# A nanobody against the Schizosaccharomyces pombe protein C11E3.12

The target was the mitochondrial NADH-ubiquinone oxidoreductase 24 kDa subunit homolog C11E3.12 from Schizosaccharomyces pombe.

Target sequence: MKPIRFFKPENLQLAKAILARYPLRFQSAALVPLLDLAQRQHGTWIPPTAMYEIASLAGVSIDYVHSLILAYPNDFFWRPKKPRVRICNSWMCQQAAEEQGNSNWDSQCRSVATKYGFDVENTGCLGNCFQGPAMWINDKIYGVNTKEKLVDIMEALTQKKN

Starting nanobody, numbered sequentially along its chain: EVQLVESGGGLVQPGGSLRLSCAASGFTFSEWAMGWFRQAPGQEREFVALITWSGGSTEYEDSAKGRFTISRDNAKNTVYLQMNSLKPEDTGVYFCAASYGLWWDSRGYKHWGQGTQVTVSS

Modelled complex:
């Protein structure tokens, strides 16, 4: 007769110890450490089951837990962090791709990145077009001029081999 | 089957003392926080006291502070409420309750006993 449980037994003990360190009238002060523990257990984000268990343990509403996650968007994530590619579509990067014989470079990059599970979006020039064609992959700038080079980068980042 | 069974209620004069006990079965007692609530006739159940899973921390409603002590014995699956300096305002049915977490509101408690009557009058 227990609620749906997210925390592994050892982490449940830690969660209870965290709660015990705060005055019982101020259990909301324990929520940040509890959210951190939940995210570390799950990997990179906090699933709804963790939010419900934290709310149940601390005696607070689920809405309050959710609002706290939103208040710290650089630290807590309520959805899987999906890797992304931002493709520069500036004139200089388009010219660099055309000079190398890569018509429709944007479309080719989208096709490859999507196959590896990346979200794809366009961006304007970010000051690196002389290494063009330029793109951001997980917020790191790359100069990528062949499909094979992009595949190599994607395989390295996802650790997929084939 | 989860069961919580209160005992120790009765009639007592103002200024007297009672010790309530609540025997728990059908669940892993040490994994649950415990509380006491009381209900006067025509009133909603009121929070009286709560105790953490291990017994390391307790909290009380304001009028109970200094007069009531909640405790637990996880080896005996029992939670207690020692009530001293009883007042007529303490009259009511006292309920033992179990919660997964640290709740001040009766809605956070999943398992409830049947209650034991406490009457304080001269």
């Amino acid at each position: 007769m227990k609620p749906i449980r997210f925390f592994k037994p050892e982490n449940l003990q830690l969660a209870k110890a965290i709660l015990a360190r705060y005055p019982l009238r101020f259990q909301s002060a324990a929520l940040v450490p509890l959210l951190d523990l939940a995210q570390r257990q799950h990997g990179t984000w906090i699933p709804p089951t963790a939010m419900y268990e934290i709310a149940s343990l601390a005696g607070v509403s689920i809405d309050y837990v959710h609002s706290l996650i939103l208040a710290y968007p650089n630290d807590f994530f309520w959805r899987p962090k999906k890797p992304r590619v931002r493709i520069c579509n500036s004139w200089m990067c388009q010219q660099a791709a055309e000079e190398q014989g890569n018509s429709n470079w944007d479309s080719q990059c989208r096709s490859v990145a999507t196959k590896y599970g990346f979200d794809v979006e366009n961006t304007g020039c970010l000051g690196n077009c002389f290494q063009g064609p330029a793109m951001w992959i997980n917020d790191k700038i790359y100069g990528v001029n062949t499909k094979e080079k992009l595949v190599d980068i994607m395989e390295a980042l996802t650790q997929k081999k084939n | 089957e989860v069961q919580l069974v209160e005992s120790g209620g009765g009639l007592v004069q103002p200024g007297g003392s009672l010790r309530l006990s609540c025997a728990a079965s059908g669940f892993t007692f040490s994994e649950w926080a415990m509380g006491w609530f009381r209900q006067a006739p025509g009133q909603e159940r009121e929070f009286v006291a709560l105790i953490t899973w291990s017994g390391g921390s307790t909290e009380y409603e304001d009028s109970a502070k200094g007069r009531f002590t909640i405790s637990r014995d996880n080896a005996k699956n029992t939670v207690y409420l020692q009530m001293n300096s009883l007042k007529p305002e303490d009259t009511g049915v006292y309920f033992c309750a179990a919660s997964y977490g640290l709740w001040w509101d009766s809605r956070g408690y999943k398992h409830w006993g049947q209650g034991t009557q406490v009457t304080v009058s001269s």

Every structure and binding outcome described here came from computation, not from experiment.

## CDR3 near target L57 and the target's N-terminus

Round 1 combined Y100L and W104Y in the binder's CDR3. Y100 had rested against target P3, E53 and L57, with a hydrogen bond to E53, while W104 had lain against target L24 and R25. The predicted hold on the target became far looser, and no reliable bound arrangement emerged. Leucine lacks tyrosine's ring and hydroxyl, and tyrosine offers less surface than tryptophan, so either mutation could have been responsible.

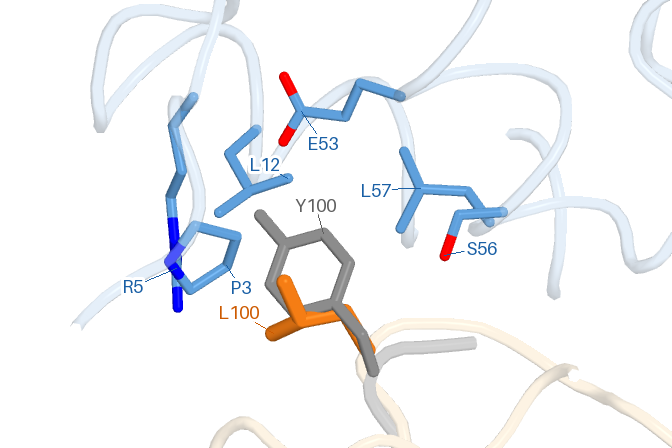
Y100L is shown near target P3, E53 and L57, with the old side chain gray, the new one orange and target residues blue. Here and below, any dashes link polar atoms that lie close in one sampled model; the text goes by what most predictions agree on, which may be fewer bonds.

Round 2 made H111V at a CDR3 position that had no lasting contact with the target. The mutation was predicted to leave affinity about the same. V111 met target M1, binder E31 formed a salt bridge with target R5, and binder W32 reached target P3, while binder W53 lost target L19. The added contacts brought no clear benefit, and the starting sequence remained the working design.

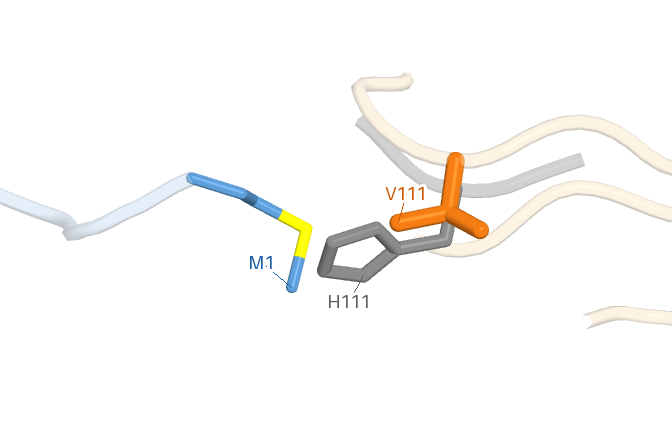
H111V is shown beside target M1.

Round 3 introduced G101V, replacing a CDR3 glycine that had only grazed target S56 and L57. The computed effect on binding was strongly unfavorable, and G101 stayed. The variant could not be placed with confidence. Valine may have been too bulky for the space, or the loop may have needed a backbone bend that glycine adopts most easily.

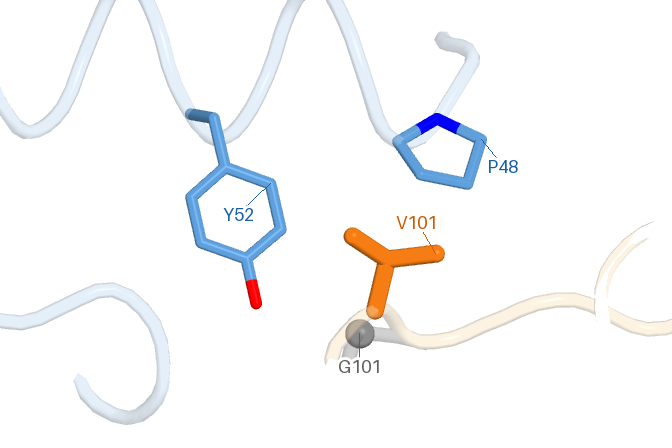
G101V is shown with target P48 and Y52, with the old binder overlaid on the new pose.

Round 4 paired Y100W with K110N. Y100 had contacted target P3, E53 and L57, whereas K110, also in CDR3, had no regular partner. Predicted binding went up, and both mutations entered the working design. W100 kept P3, L57 and the hydrogen bond to E53, and also lay against target R5. Binder W32 gained target P3, and binder E59 stopped resting on target R25. The larger indole ring plausibly covered more surface while still donating a hydrogen bond. N110 made no stable contact, but the two mutations were not tested apart.

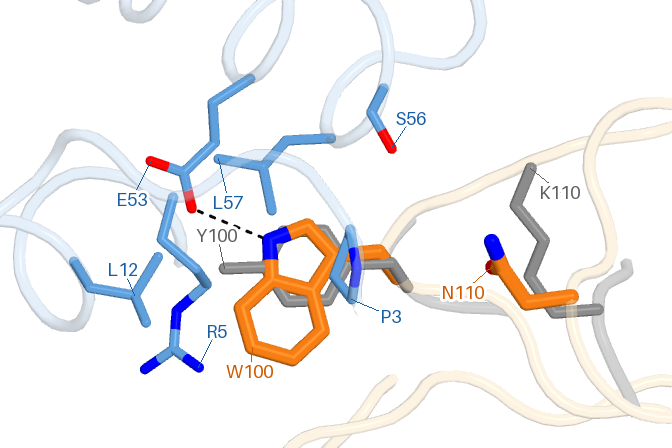
Y100W and K110N are shown with target P3, R5, E53 and L57.

## CDR2, CDR3 and the target's L24–R25 loop

Round 5 made S57T and N110K. S57, in CDR2, had sat against target L24, and N110 had no consistent contact. Modelled binding dropped sharply, and neither mutation was kept. No dependable complex was obtained. Threonine's extra methyl group may have crowded L24, although the return of lysine could also have contributed.

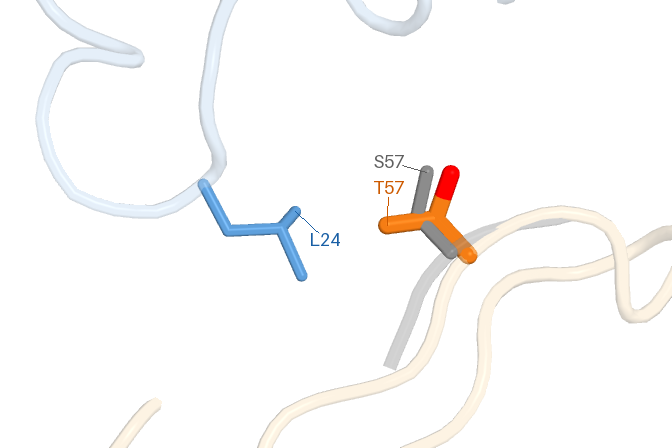
S57T is shown beside target L24.

Round 6 tested E59W, at a CDR2 glutamate that had leaned on target L24. The variant was predicted to lose much of its affinity and was set aside. Its position on the target was uncertain. A bulky, uncharged ring was probably a poor substitute for an acid so near the positive charge of target R25.

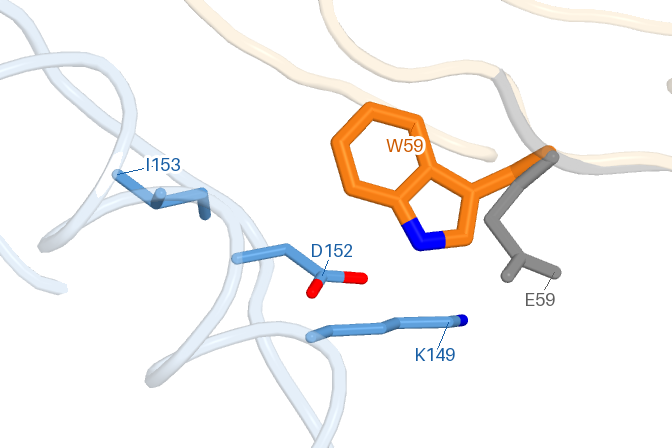
E59W is shown with target K149, D152 and I153, with the old binder overlaid on the new pose.

Round 7 combined W100M and N110K. W100 had covered target P3, R5 and L57 and hydrogen-bonded to target E53, while N110 still lacked a partner. The expected grip on the target was far weaker, so the working design stood. No trustworthy pose resulted. Flexible methionine supplies neither a flat ring nor a side-chain hydrogen-bond donor, a plausible cause that could not be separated from N110K.

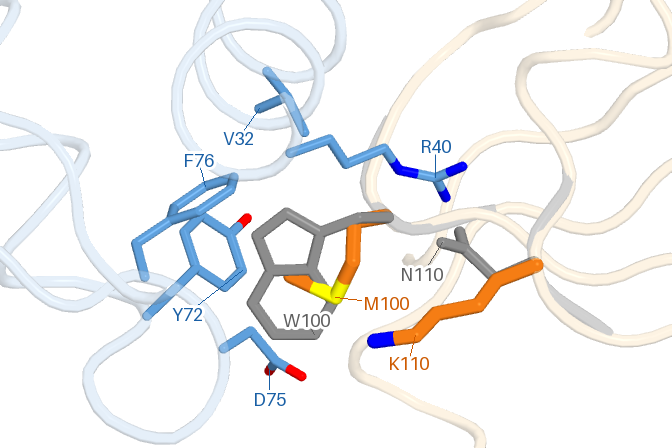
W100M and N110K are shown with target V32, R40, Y72, D75 and F76, with the old binder overlaid on the new pose.

Round 8 made E59D, shortening the acid that lay against target L24. The mutation was predicted to enhance affinity and was carried forward. D59 exchanged the L24 contact for a salt bridge with target R25. Elsewhere, binder W104 reached target Q27, and binder N110 hydrogen-bonded to the backbone of target M1. Glutamate had also paired with R25 in the starting design, so aspartate's advantage probably lay in how it positioned the same charge. Together with E59W, this suggested a site suited to a compact acid.

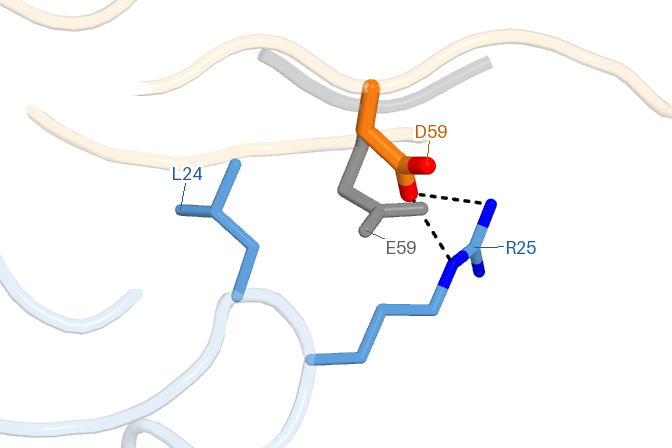
E59D is shown with target L24 and R25.

Round 9 joined T52V in CDR2 with W104E. T52 had only brushed target L24, whereas W104 had spread across target L24, R25 and Q27. The prediction for binding was strongly unfavorable, and both were discarded. V52 kept the faint contact, but E104 had no stable partner. Among other shifts, binder S57 lost target L24, binder W53 lost target L19, and binder L102 settled against L24. Removal of the broad ring seemed the likelier cause, though it was not isolated.

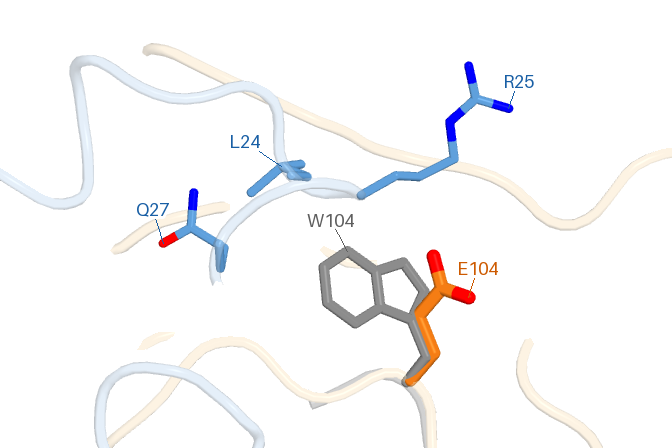
W104E is shown with target L24, R25 and Q27.

Round 10 tested S57A alone, removing the hydroxyl from the serine beside target L24. Computed binding went down steeply, and serine was retained. There was no reliable structure whose contacts could explain the loss. With the threonine variant also faring poorly, the position may have needed both a hydroxyl and a small, unbranched shape.

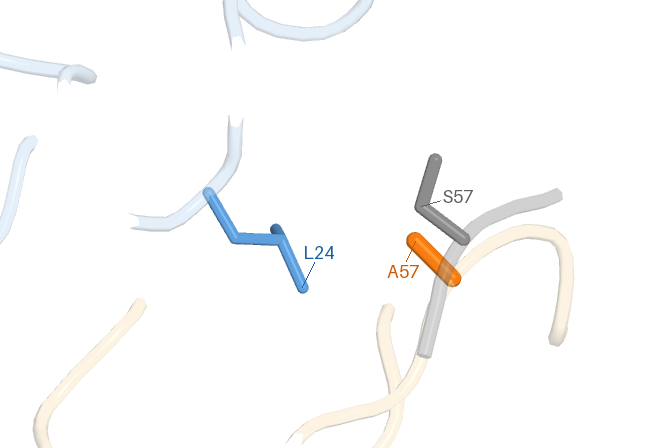
S57A is shown beside target L24.

## The binder's loops around target K16 and S56

Round 11 made W103T in CDR3. W103 had lain over target S56, G59 and V60 and hydrogen-bonded to the S56 backbone. Binding fell greatly in the model, and W103 stayed. T103 held none of these contacts, and binder W100 also lost target L57. Binder L102 gained target L24 and a backbone hydrogen bond with S56, apparently without compensating. Threonine was probably too short to span the surface that the indole had covered.

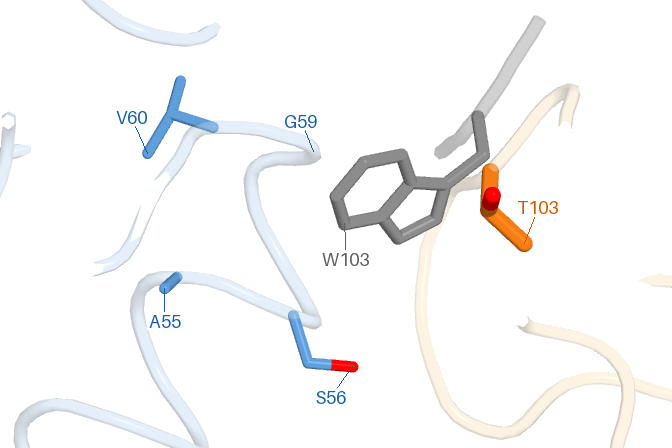
W103T is shown with target A55, S56, G59 and V60.

Round 12 paired E31S in CDR1 with W100E. E31 had formed a salt bridge with target R5 and a backbone hydrogen bond to target K16. W100 had by then contacted target P3, R5, L12, E53 and L57. The variant suffered a large predicted loss of affinity and was dropped. S31 kept only the backbone bond, while E100 traded the ring's contacts for salt bridges with R5 and K16. Those charge pairs seemingly could not replace packing on a largely nonpolar patch, although E31S may have shared the blame.

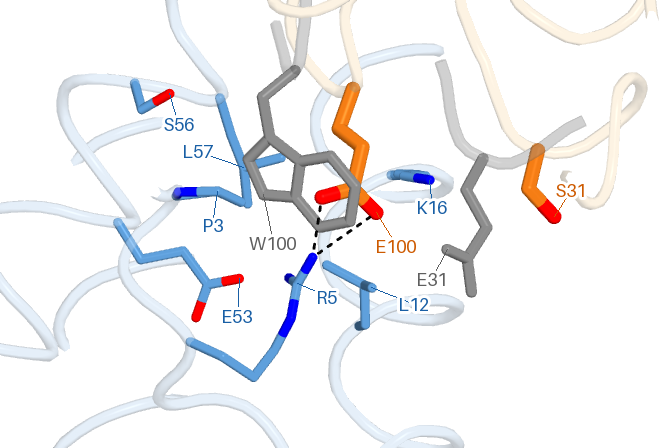
W100E and E31S are shown with target P3, R5, L12, K16, E53 and L57.

Round 13 combined E31D and H111Y. E31 had engaged target R5 and K16, and H111 had no persistent contact. The predicted hold became slightly tighter, and both mutations joined the working design. D31 kept the backbone bond to K16 without the R5 salt bridge, suggesting that the bridge was dispensable. Y111 only skimmed target M1 and K2. These contacts did not clearly explain the small gain.

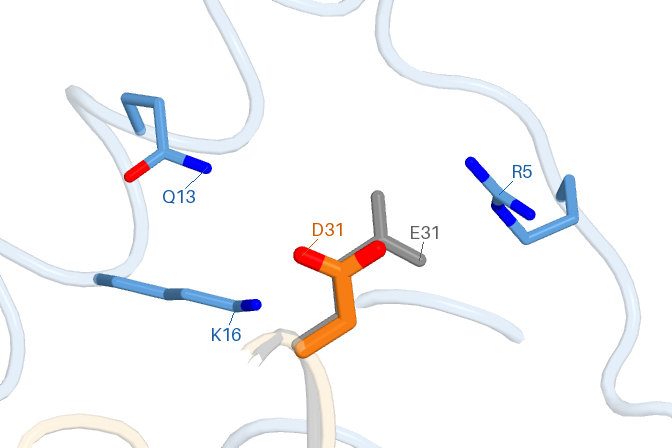
E31D is shown with target R5, Q13 and K16.

Round 14 made W53F and Y111H. W53, in CDR2, had pressed against target K16 and L19, while Y111 had lightly met target M1 and K2. The pair was predicted to reduce affinity greatly and was not adopted. No convincing bound position was found. Because histidine at 111 had been tolerated earlier, suspicion fell mainly on the smaller ring at 53.

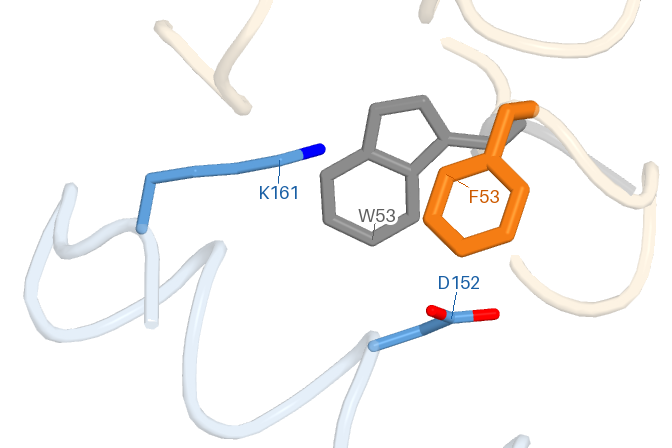
W53F is shown with target D152 and K161, with the old binder overlaid on the new pose.

Round 15 combined G101F and L102S. G101 had grazed target S56 and L57, and L102 had rested on target Q27 while sharing a backbone-to-backbone hydrogen bond with L57. The computed verdict was strongly unfavorable, leaving the working design unchanged. The complex could not be modelled reliably. As with G101V, a side chain at 101 may have disturbed the loop, and serine at 102 may also have sacrificed packing.

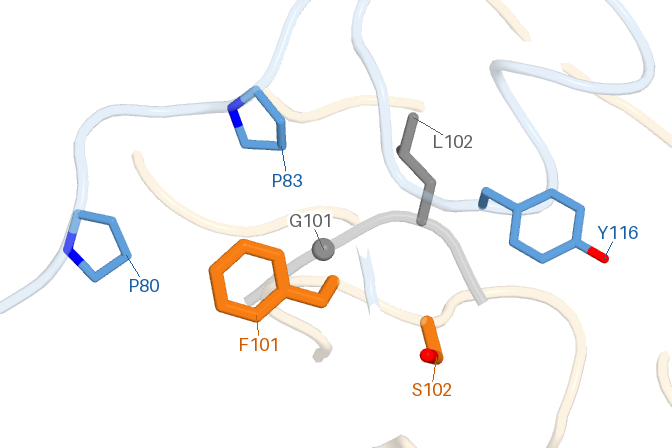
G101F and L102S are shown with target P80, P83 and Y116, with the old binder overlaid on the new pose.

## The interface as a whole

The best design was the one from round 13, carrying E31D, E59D, Y100W, K110N and H111Y. It was predicted to bind far better than the starting nanobody, and its interface was modelled with confidence.

Final sequence: EVQLVESGGGLVQPGGSLRLSCAASGFTFSDWAMGWFRQAPGQEREFVALITWSGGSTDYEDSAKGRFTISRDNAKNTVYLQMNSLKPEDTGVYFCAASWGLWWDSRGYNYWGQGTQVTVSS

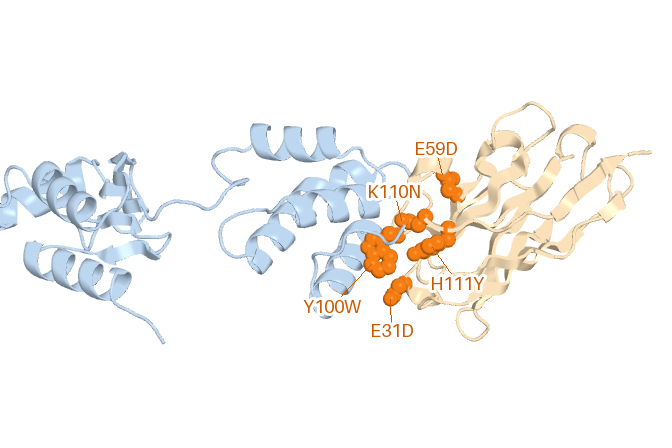
The whole final complex is shown with the target pale blue, the binder pale orange and the side chains that differ from the start as orange spheres.

The predictions favored a binder built around broad tryptophan rings. W100 covered target P3, R5, L12 and L57 and hydrogen-bonded to target E53. W103 lay over target S56, G59 and V60, W104 over target L24, R25 and Q27, and W53 over target K16 and L19. The evidence was most direct for W103, since the others were changed only alongside a second mutation.

Around these rings, the predictions favored a short acid at binder position 59 facing target R25, serine at 57 beside target L24, and glycine at 101, next to the backbone bond between binder L102 and target L57. Binder positions 31 and 111 allowed some variation. The predictions argued against shrinking the tryptophans or replacing them with acids, adding bulk at 59 or 101, and assuming that a small change at 57 would be harmless.